Engineer: This site mixes acidic and basic side chains with exposed hydrophobic ones, so a binder has to cover the greasy parts without burying a charge unpaired. What are we working with?

The target is a bacterial L-rhamnose mutarotase: MKRKASIMFVHQDKYEEYKQRHDDIWPEMAEALKAHGAHHYSIFLDEETGRLFAYLEIEDEEKWRKMADTEVCQRWWKSMAPLMKTNSDFSPVAIDLKEVFYLD

The starting binder is this antibody Fv: VH: QVQLQQPGTDLVKPGASVKLSCKASGYPVSLGGMHWVKQRPGQGLEWIGNIDMEDGKINQNEKFKNKATLTVDKSSSTAYMHLSSLTSEDSAVYYCAIHLPRGSYWGQGTTLTVSS VL: DIVMTQSQKFMSTSVGDRVSVTCKASQNIINAVAWYQQKPGQSPKALIYSASKRISGVPDRFTGSGSGTDFTLTISDVQSEDLTEYFCEQNLGQPLTFGGGTKLEIK

The predicted pose of the binder on its target:
């Protein structure tokens, strides 16, 4: 399993709605995440800045990259776009983070 | 695969209007927006706006609000851009484009010539 | 509007060289930058999105880097077909805006 972390950006007036939408995540979206090899997926919010710190573990890099090609992922991104900073294709603006420490 | 088909050329007179088309195939209309981009010879690219192919919602560059009108025919998966009150400044190549996570798809462009 | 500036309109290079095309945003756009290649008479082709992510099918010799306001497209081992024009685009804010372009020419 490979560990991945990233930063995304939620709008300051949308924190509660962002959490609620994930609490009510579409069953098909959750199934797609798992089918594409995602495990231990956590998202943490820094309320002072609107930064979201995402962490997950993936089985395979190429399998995970195909998640973006699914219709459910693209619909999810479009539905979430009003809450956060996105690219023109509705994918979240995301900064990949470098792992600098791991303790087993 | 996604394909965007545009007419190759159009010749119009000053003061007239034109309706440019962009037909999408291999693309779920429910997912994306159609973008329109202007490119004059020897000049850069200008974003005109986009239109949601499903619900028709428009985001448009203010520079073009009195020049371009975007519409969509969902049943034919075709986006349209109506350009009004044409002048020589409107002579350009007009591209339609769709942006997806794995890449963007561009039409071949319509070369519009405004000449008397 | 967010202004994207490509300060070099022309750059001379040779096949096999390493060349870097730069783009500067007028404000922080995080990594919301795409790079396009455009050959004469053709539509733009996307190379890089999110500043550093390569589009599928784009050769490994194309790499993107930078964040915030300063972005770079680097072409290692330049091929003859790479001697054409490159544009950056920001897609964080509307209107979407493009750099003015940089044309790579043979030295």
């Amino acid at each position: 399993m490979k560990r991945k972390a990233s930063i995304m950006f939620v709008h300051q007036d949308k924190y509660e709605e962002y959490k609620q939408r994930h609490d009510d995540i579409w069953p098909e979206m959750a199934e797609a995440l798992k089918a594409h090899g995602a495990h231990h997926y956590s998202i943490f919010l820094d309320e002072e800045t609107g930064r979201l710190f995402a962490y997950l573990e993936i089985e395979d890099e190429e399998k995970w990259r195909k998640m973006a090609d699914t219709e459910v992922c693209q619909r999810w991104w479009k539905s979430m776009a009003p809450l956060m900073k996105t690219n023109s294709d509705f994918s979240p603006v995301a900064i990949d983070l470098k792992e600098v420490f791991y303790l087993d | 695969q996604v394909q965007l088909q545009q007419p190759g050329t159009d010749l119009v007179k000053p003061g007239a209007s034109v309706k440019l088309s962009c037909k999408a195939s291999g693309y779920p209309v429910s997912l994306g927006g159609m973008h329109w981009v202007k490119q004059r010879p020897g000049q850069g690219l200008e974003w005109i706006g986009n239109i949601d192919m499903e619900d028709g919602k428009i985001n448009q560059n203010e520079k073009f609000k009195n020049k371009a009108t975007l519409t969509v025919d969902k049943s034919s998966s075709t986006a349209y851009m109506h350009l009004s009150s044409l002048t020589s400044e409107d002579s350009a190549v007009y591209y339609c484009a769709i942006h997806l996570p794995r890449g963007s798809y561009w039409g071949q462009g319509t070369t519009l010539t405004v000449s008397s | 509007d967010i202004v994207m500036t490509q300060s070099q309109k022309f750059m001379s290079t040779s096949v096999g060289d390493r060349v870097s095309v730069t783009c500067k945003a007028s404000q922080n756009i995080i990594n919301a930058v795409a790079w396009y290649q455009q050959k004469p008479g053709q539509s733009p082709k996307a190379l890089i999105y999110s500043a550093s992510k390569r589009i599928s099918g784009v050769p490994d010799r194309f790499t993107g880097s930078g964040s915030g306001t300063d972005f770079t497209l680097t072409i290692s081992d330049v091929q003859s077909e790479d001697l054409t024009e490159y544009f950056c685009e920001q897609n964080l804010g509307q209107p979407l805006t493009f750099g003015g372009g940089t044309k790579l020419e043979i030295k």

Analyst: Every structure and binding effect here is a computed prediction, with no laboratory measurement behind it. Numbering runs sequentially along each chain. Antibody residues carry HC or LC for heavy or light chain, and unprefixed residues belong to the target.

At the start, the HC loops face the helical stretch from Ala68 to Lys78, while the LC loops reach Phe9, Lys85 and Val93 to Ile95. Each round is compared with the parent, the best design so far.

Engineer: Following LC Asn91Met/Leu92Ile/Leu96Phe, how does binding compare with the parent's?

Analyst: It is predicted to be worse. In the parent's CDR-L3, LC Leu92 rests against Lys85, while LC Asn91 and LC Leu96 graze the loop around Ser88. Added bulk may crowd that polar loop, but the variant has no reliable pose, and no mutation can be singled out.

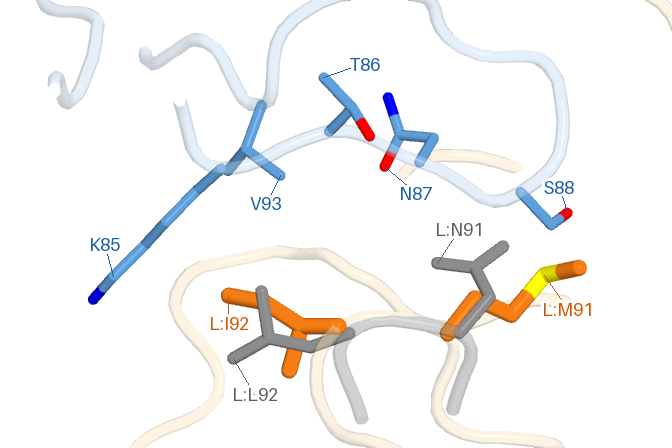
LC Asn91Met/Leu92Ile near Lys85 to Ser88 and Val93, with old side chains gray, new ones orange and target residues blue. Dashes in these pictures mark polar contacts in a single prediction; a bond that most other predictions lack is treated as absent in the text.

Engineer: Would you expect HC Ser30Glu/HC Leu100Val/LC Ile30Val to help engagement?

Analyst: No, it should hinder it badly. LC Ile30 in CDR-L1 covers the hydrophobic patch of Phe9, Val93 and Ile95, and valine is a carbon short. HC Ser30 and HC Leu100 only brush Lys78 and Asp89, respectively. The variant's placement is uncertain, so thinner coverage of the patch is just one candidate cause.

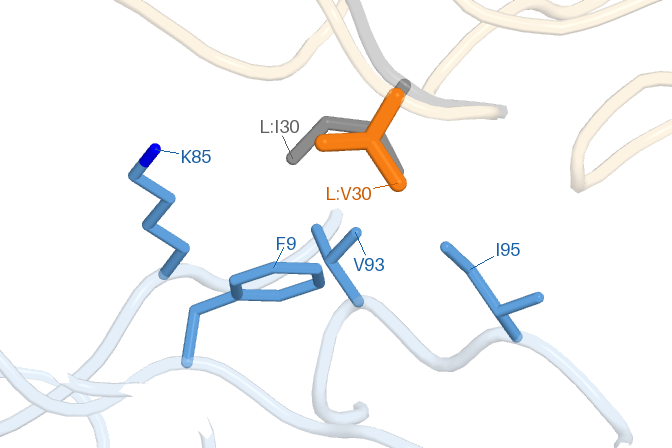
LC Ile30Val beside Phe9, Lys85, Val93 and Ile95.

Engineer: Tighter or looser after LC Leu92Phe?

Analyst: Looser, by prediction. Leucine lies against Lys85, whose long carbon stem can partner an aliphatic group. A rigid ring perhaps fits less well, though there is no dependable pose to show it.

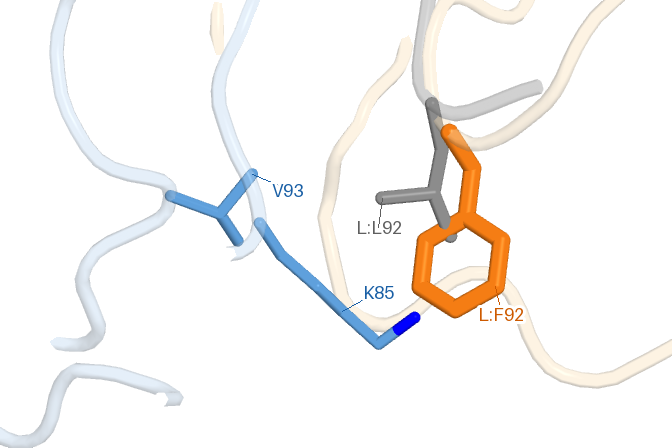
LC Leu92Phe near Lys85 and Val93.

Engineer: Is it true that HC Asp52Tyr would leave binding unaffected?

Analyst: No, predicted binding drops sharply. HC Asp52 in CDR-H2 forms a salt bridge with Lys78. Tyrosine removes the charge and adds bulk, and either could explain why the complex is no longer modelled with confidence.

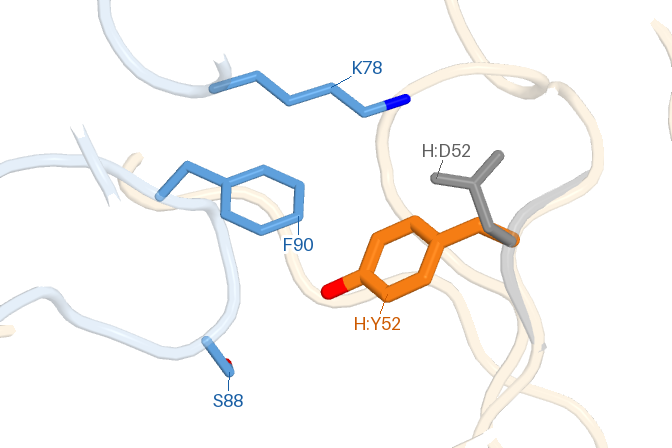
HC Asp52Tyr laid onto the parent's pose, with Lys78, Ser88 and Phe90.

Engineer: How does HC Pro28Leu compare with the parent?

Analyst: It is predicted to bind far better and becomes the parent. The CDR-H1 proline makes no lasting contact, and leucine only skims Glu71. Elsewhere, LC Lys53 gains a salt bridge with Asp96, and LC Leu96 settles against Ser88. So slight a local contact suggests an indirect effect, perhaps from releasing proline's constraint on the loop.

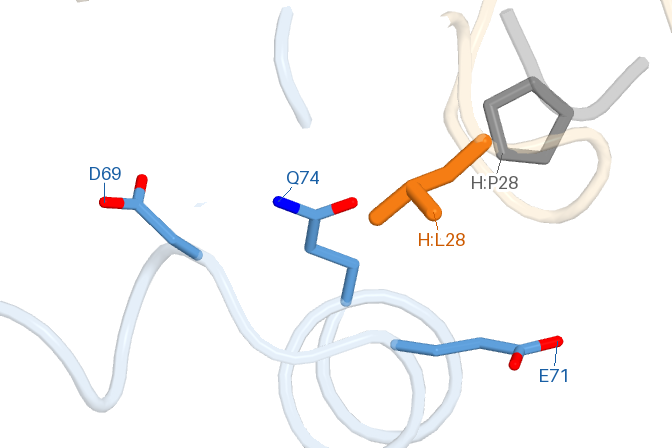
HC Pro28Leu near Asp69, Glu71 and Gln74.

Engineer: Should LC Asn31Leu help the binder engage?

Analyst: No, it should hinder engagement severely. This CDR-L1 asparagine hydrogen-bonds to the backbone of Ala94. Leucine is similar in size but has no polar group to offer. That is a plausible cost, although the variant yields no trustworthy pose.

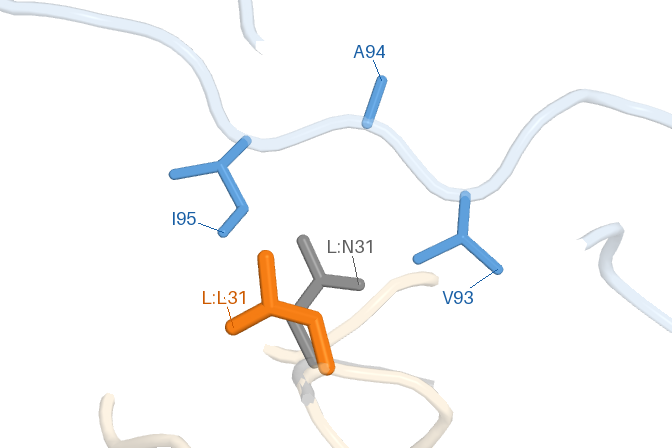
LC Asn31Leu laid onto the parent's pose, beside Val93, Ala94 and Ile95.

Engineer: Tighter or looser with HC Glu54Asp?

Analyst: Much looser, in the prediction. HC Glu54 in CDR-H2 forms a salt bridge with Arg75. Aspartate keeps the charge on a shorter arm, so I infer that reach matters, without a firm pose to confirm it.

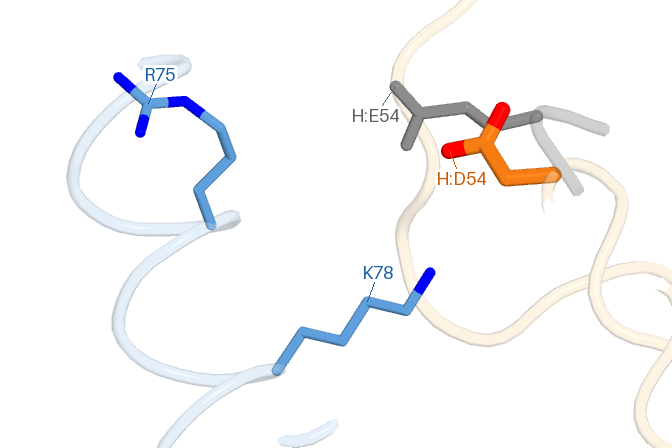
HC Glu54Asp near Arg75 and Lys78.

Engineer: Would HC Gly32Gln leave binding unchanged?

Analyst: No, computed binding rises greatly, and this is the new parent. The CDR-H1 glycine hardly meets Phe90. Glutamine hydrogen-bonds to Gln74 and lies against Asp89 and Phe90, apparently filling a gap between the target's helix and loop.

Its neighbours adjust. HC Leu28 meets Gln74, while HC Leu31 shifts from Gln74 to Arg75 and gains a backbone hydrogen bond to Lys78. LC Leu96 loses its packing against Ser88.

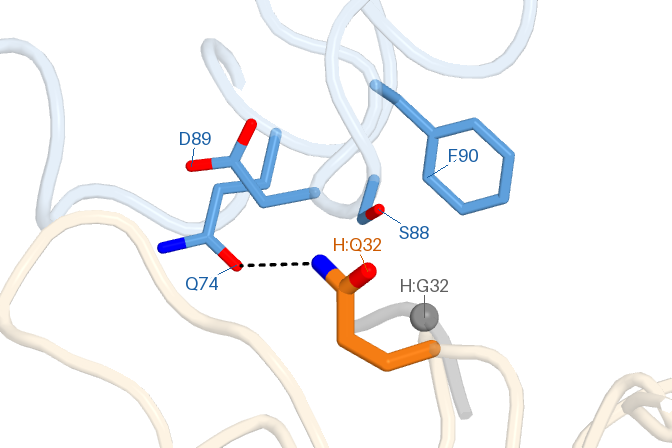
HC Gly32Gln with Gln74, Ser88, Asp89 and Phe90.

Engineer: Where does HC Asp52Gln/LC Asn31Tyr/LC Ser50Gln stand against the parent?

Analyst: Its predicted binding is far worse. HC Gln52 reduces the Lys78 salt bridge to a hydrogen bond. LC Tyr31 leans on Ile95 but gives up the bond to Ala94, and LC Gln50 only grazes Asn87 and Ser91. HC Gln32 also leaves Phe90, and HC Pro101 leaves Gln74. The altered polar pairings are suspects, but their effects cannot be separated.

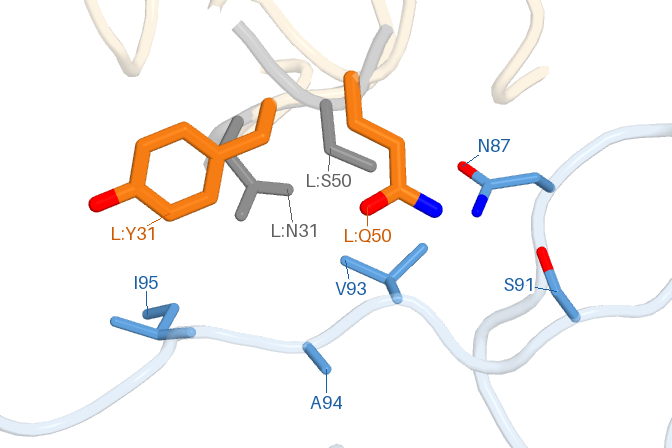
LC Asn31Tyr/Ser50Gln near Asn87, Ser91 and Val93 to Ile95.

Engineer: Do you expect HC Leu100Ala/LC Asn31Thr/LC Asn91Tyr to help?

Analyst: No, it should hurt considerably. Yet LC Thr31 keeps the Ala94 bond, and LC Tyr91 gains packing and a hydrogen bond at Asn87. HC Ala100 loses only a faint touch on Gln74, and HC Gln32 slips off Phe90. These contacts don't account for so large a decline.

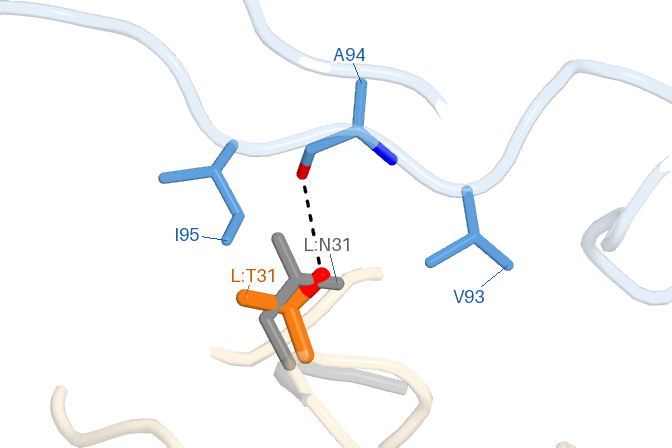
LC Asn31Thr beside Val93, Ala94 and Ile95.

Engineer: Tighter or looser after HC Leu100Lys?

Analyst: Looser, as modelled. This CDR-H3 position is near Asp89, but lysine merely brushes it and forms no salt bridge. New hydrogen bonds join HC Tyr27 to the Asp69 backbone and HC His99 to Ser88, while HC Gln32 loses packing on Phe90 and HC Arg102 on Asp69. An unpaired charge may be the cost.

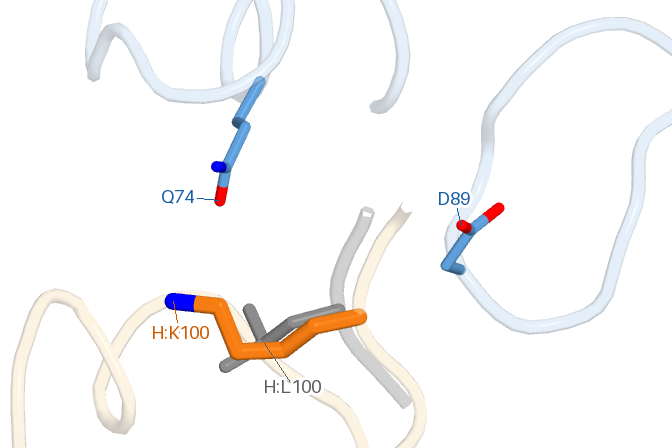
HC Leu100Lys near Gln74 and Asp89.

Engineer: Is it true that LC Ile30Leu would make no difference?

Analyst: No, binding is expected to drop. Leucine still meets Phe9 and Val93 but loses Ile95. The two side chains are isomers, so isoleucine's branching probably suits the shape of this patch.

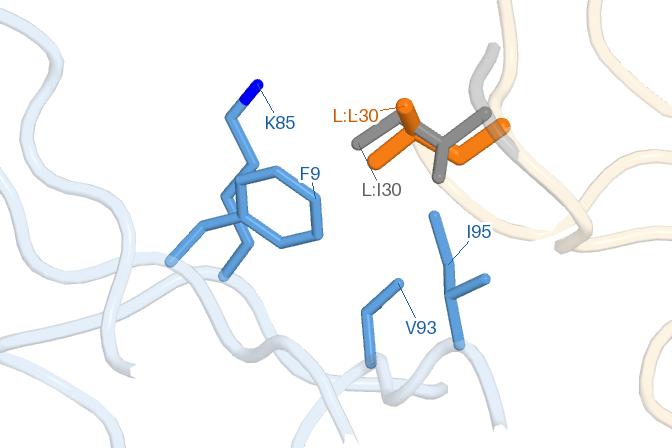
LC Ile30Leu with Phe9, Lys85, Val93 and Ile95.

Engineer: Following HC Leu100Val/LC Ala32Val/LC Asn91Ser, how does the binder compare?

Analyst: It is predicted to bind better, and all three mutations carry forward. LC Val32 in CDR-L1 reaches Val93, where alanine had no stable contact. HC Val100 and LC Ser91 touch the target only lightly. HC Tyr27 gains a hydrogen bond to the Asp69 backbone, though HC Leu28, HC Gln32 and HC Arg102 each shed some packing.

Extra hydrophobic contact is an attractive explanation, but it isn't isolated. HC Leu100Val also appeared in the second round's much weaker variant, so that combination said little about it individually.

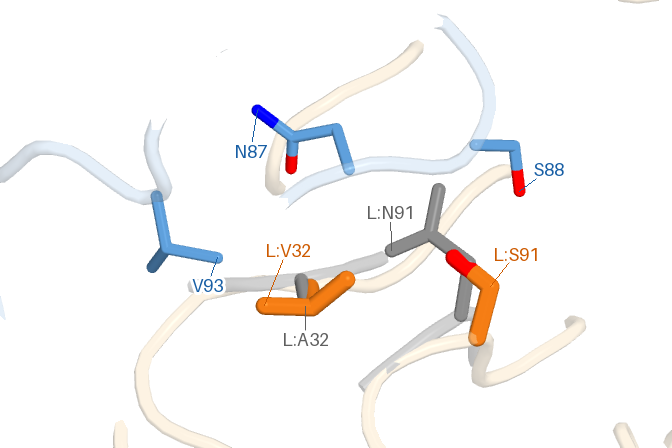
LC Ala32Val/Asn91Ser near Asn87, Ser88 and Val93.

Engineer: Would HC Gly56Ala/LC Ser52Thr/LC Gly93Glu help engagement?

Analyst: No, predicted engagement seems unaffected, and the parent stays. None of these positions, in CDR-H2, CDR-L2 and CDR-L3, holds a contact before or after, which probably explains the tolerance. HC Gln32 regains Phe90 without evident benefit.

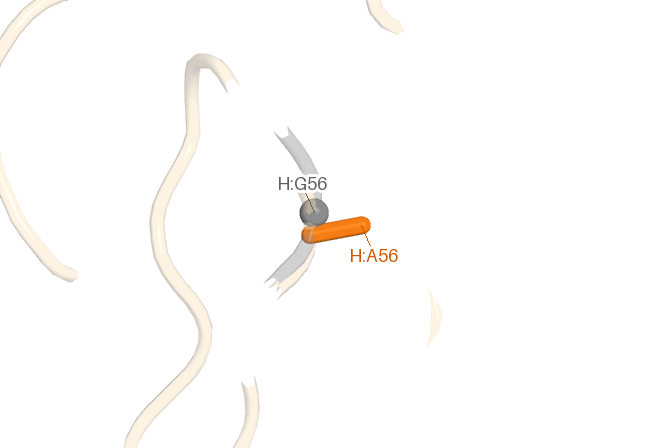
HC Gly56Ala, with no target residue close enough to draw.

Engineer: Tighter or looser with HC Pro101His/LC Asn31Val/LC Leu92Val?

Analyst: The prediction is far looser. HC Pro101 in CDR-H3 nestles against Ala68, Gln74 and Asp89. Histidine keeps Ala68, meets Trp77 and makes a backbone hydrogen bond to Asp89, but leaves Gln74. LC Val31 cannot keep the Ala94 bond, and LC Val92 falls short of Lys85. With losses on both chains, the cause remains open.

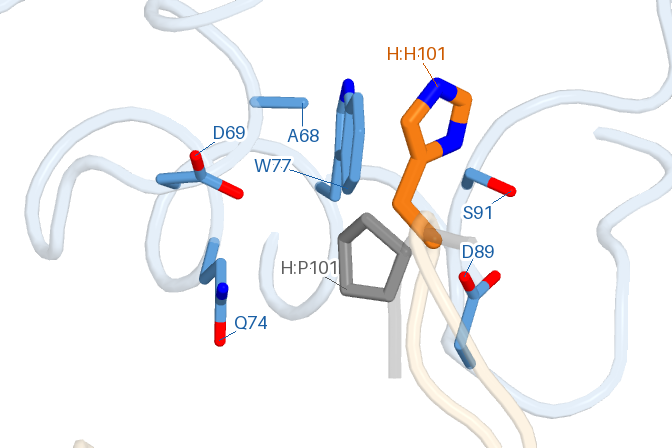
HC Pro101His among Ala68, Asp69, Gln74, Trp77, Asp89 and Ser91.

Engineer: Would binding be unaffected by LC Ser50Leu?

Analyst: No, it would drop steeply, according to the prediction. Both side chains at this CDR-L2 position just graze Asn87, while HC Pro101 shifts from Gln74 to Trp77. The contacts explain little. A small residue may be needed here, which would also fit the earlier glutamine variant.

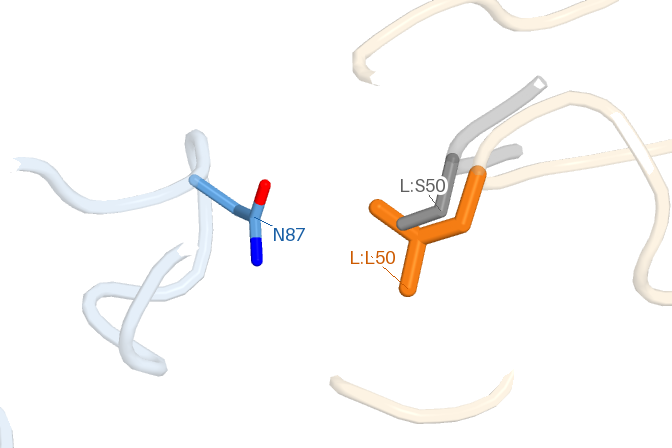
LC Ser50Leu beside Asn87.

Engineer: How does HC Leu28Tyr/HC Pro101Leu/LC Lys53Ala compare with the parent?

Analyst: Its computed binding is far worse. HC Tyr28 adds a hydrogen bond to the Glu71 backbone and contact with Gln74. However, HC Leu101 trades proline's packing for a backbone hydrogen bond to Asp89, LC Ala53 forfeits the Asp96 salt bridge, and HC Tyr27 loses its bond to Asp69. Together, the losses seem to outweigh the gains.

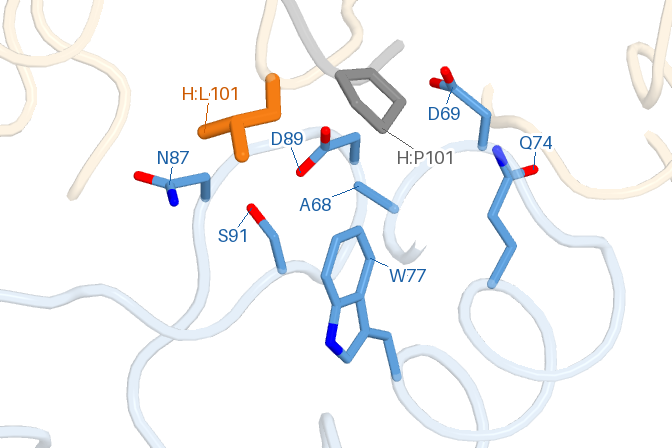
HC Pro101Leu with nearby residues including Ala68, Gln74, Trp77 and Asp89.

Engineer: Would you expect HC Arg102Lys/LC Asn31Ser/LC Val32Thr to help?

Analyst: No, it should hinder engagement greatly. HC Arg102 in CDR-H3 pairs with Asp69 and, despite the like charge, lies against Arg65 and hydrogen-bonds to its backbone. Lysine keeps the salt bridge but loses Arg65. LC Ser31 no longer reaches Ala94, while LC Thr32 still meets Val93. Either lost hydrogen bond could contribute.

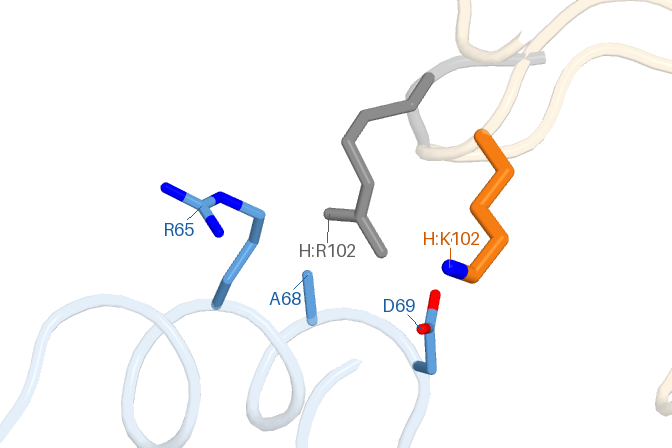
HC Arg102Lys near Arg65, Ala68 and Asp69.

Engineer: Which design comes out best overall?

Analyst: The one carrying HC Pro28Leu/Gly32Gln/Leu100Val and LC Ala32Val/Asn91Ser. It has a confidently modelled interface and is predicted to bind far better than the start.

Its sequence is: VH: QVQLQQPGTDLVKPGASVKLSCKASGYLVSLQGMHWVKQRPGQGLEWIGNIDMEDGKINQNEKFKNKATLTVDKSSSTAYMHLSSLTSEDSAVYYCAIHVPRGSYWGQGTTLTVSS VL: DIVMTQSQKFMSTSVGDRVSVTCKASQNIINVVAWYQQKPGQSPKALIYSASKRISGVPDRFTGSGSGTDFTLTISDVQSEDLTEYFCEQSLGQPLTFGGGTKLEIK

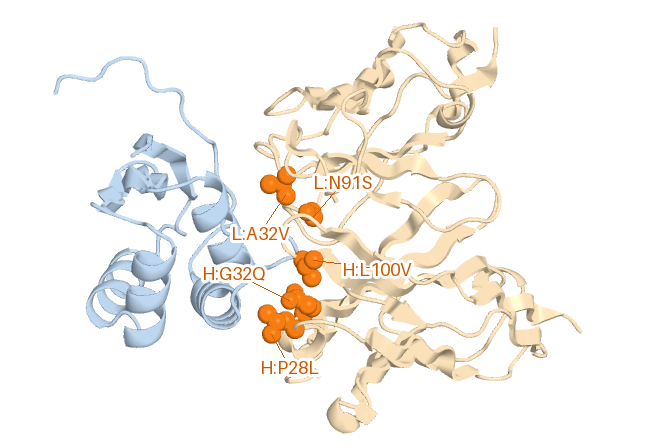
The whole final complex, with the target pale blue, the binder pale orange and side chains that differ from the start as orange spheres.

Engineer: So what does this target want from a binder?

Analyst: Along the helical face, the predictions favor acids of the appropriate length, with HC Asp52 for Lys78 and HC Glu54 for Arg75 and Lys78. They favor leucine over proline at HC 28, and glutamine at HC 32 to bond with Gln74. HC Tyr27 and HC Leu31 add contacts along the same stretch. Compact HC Pro101 and the basic HC Arg102 and LC Lys53, facing Asp69 and Asp96, look worth keeping, though they were changed only in combinations.

On the light chain, the predictions favor aliphatic packing, with LC Ile30 over Phe9, Val93 and Ile95, probably LC Val32 beside it, and LC Leu92 against Lys85. LC Asn31 bonds to the Ala94 backbone, and every variant replacing it fares much worse in prediction, even one that keeps the bond.

They argue against bulk at LC 50, and more tentatively at LC 91, a ring at LC 92, lysine at HC 100, and neutralizing or shortening the CDR-H2 acids. Even conservative swaps can be costly here when they alter reach or branching.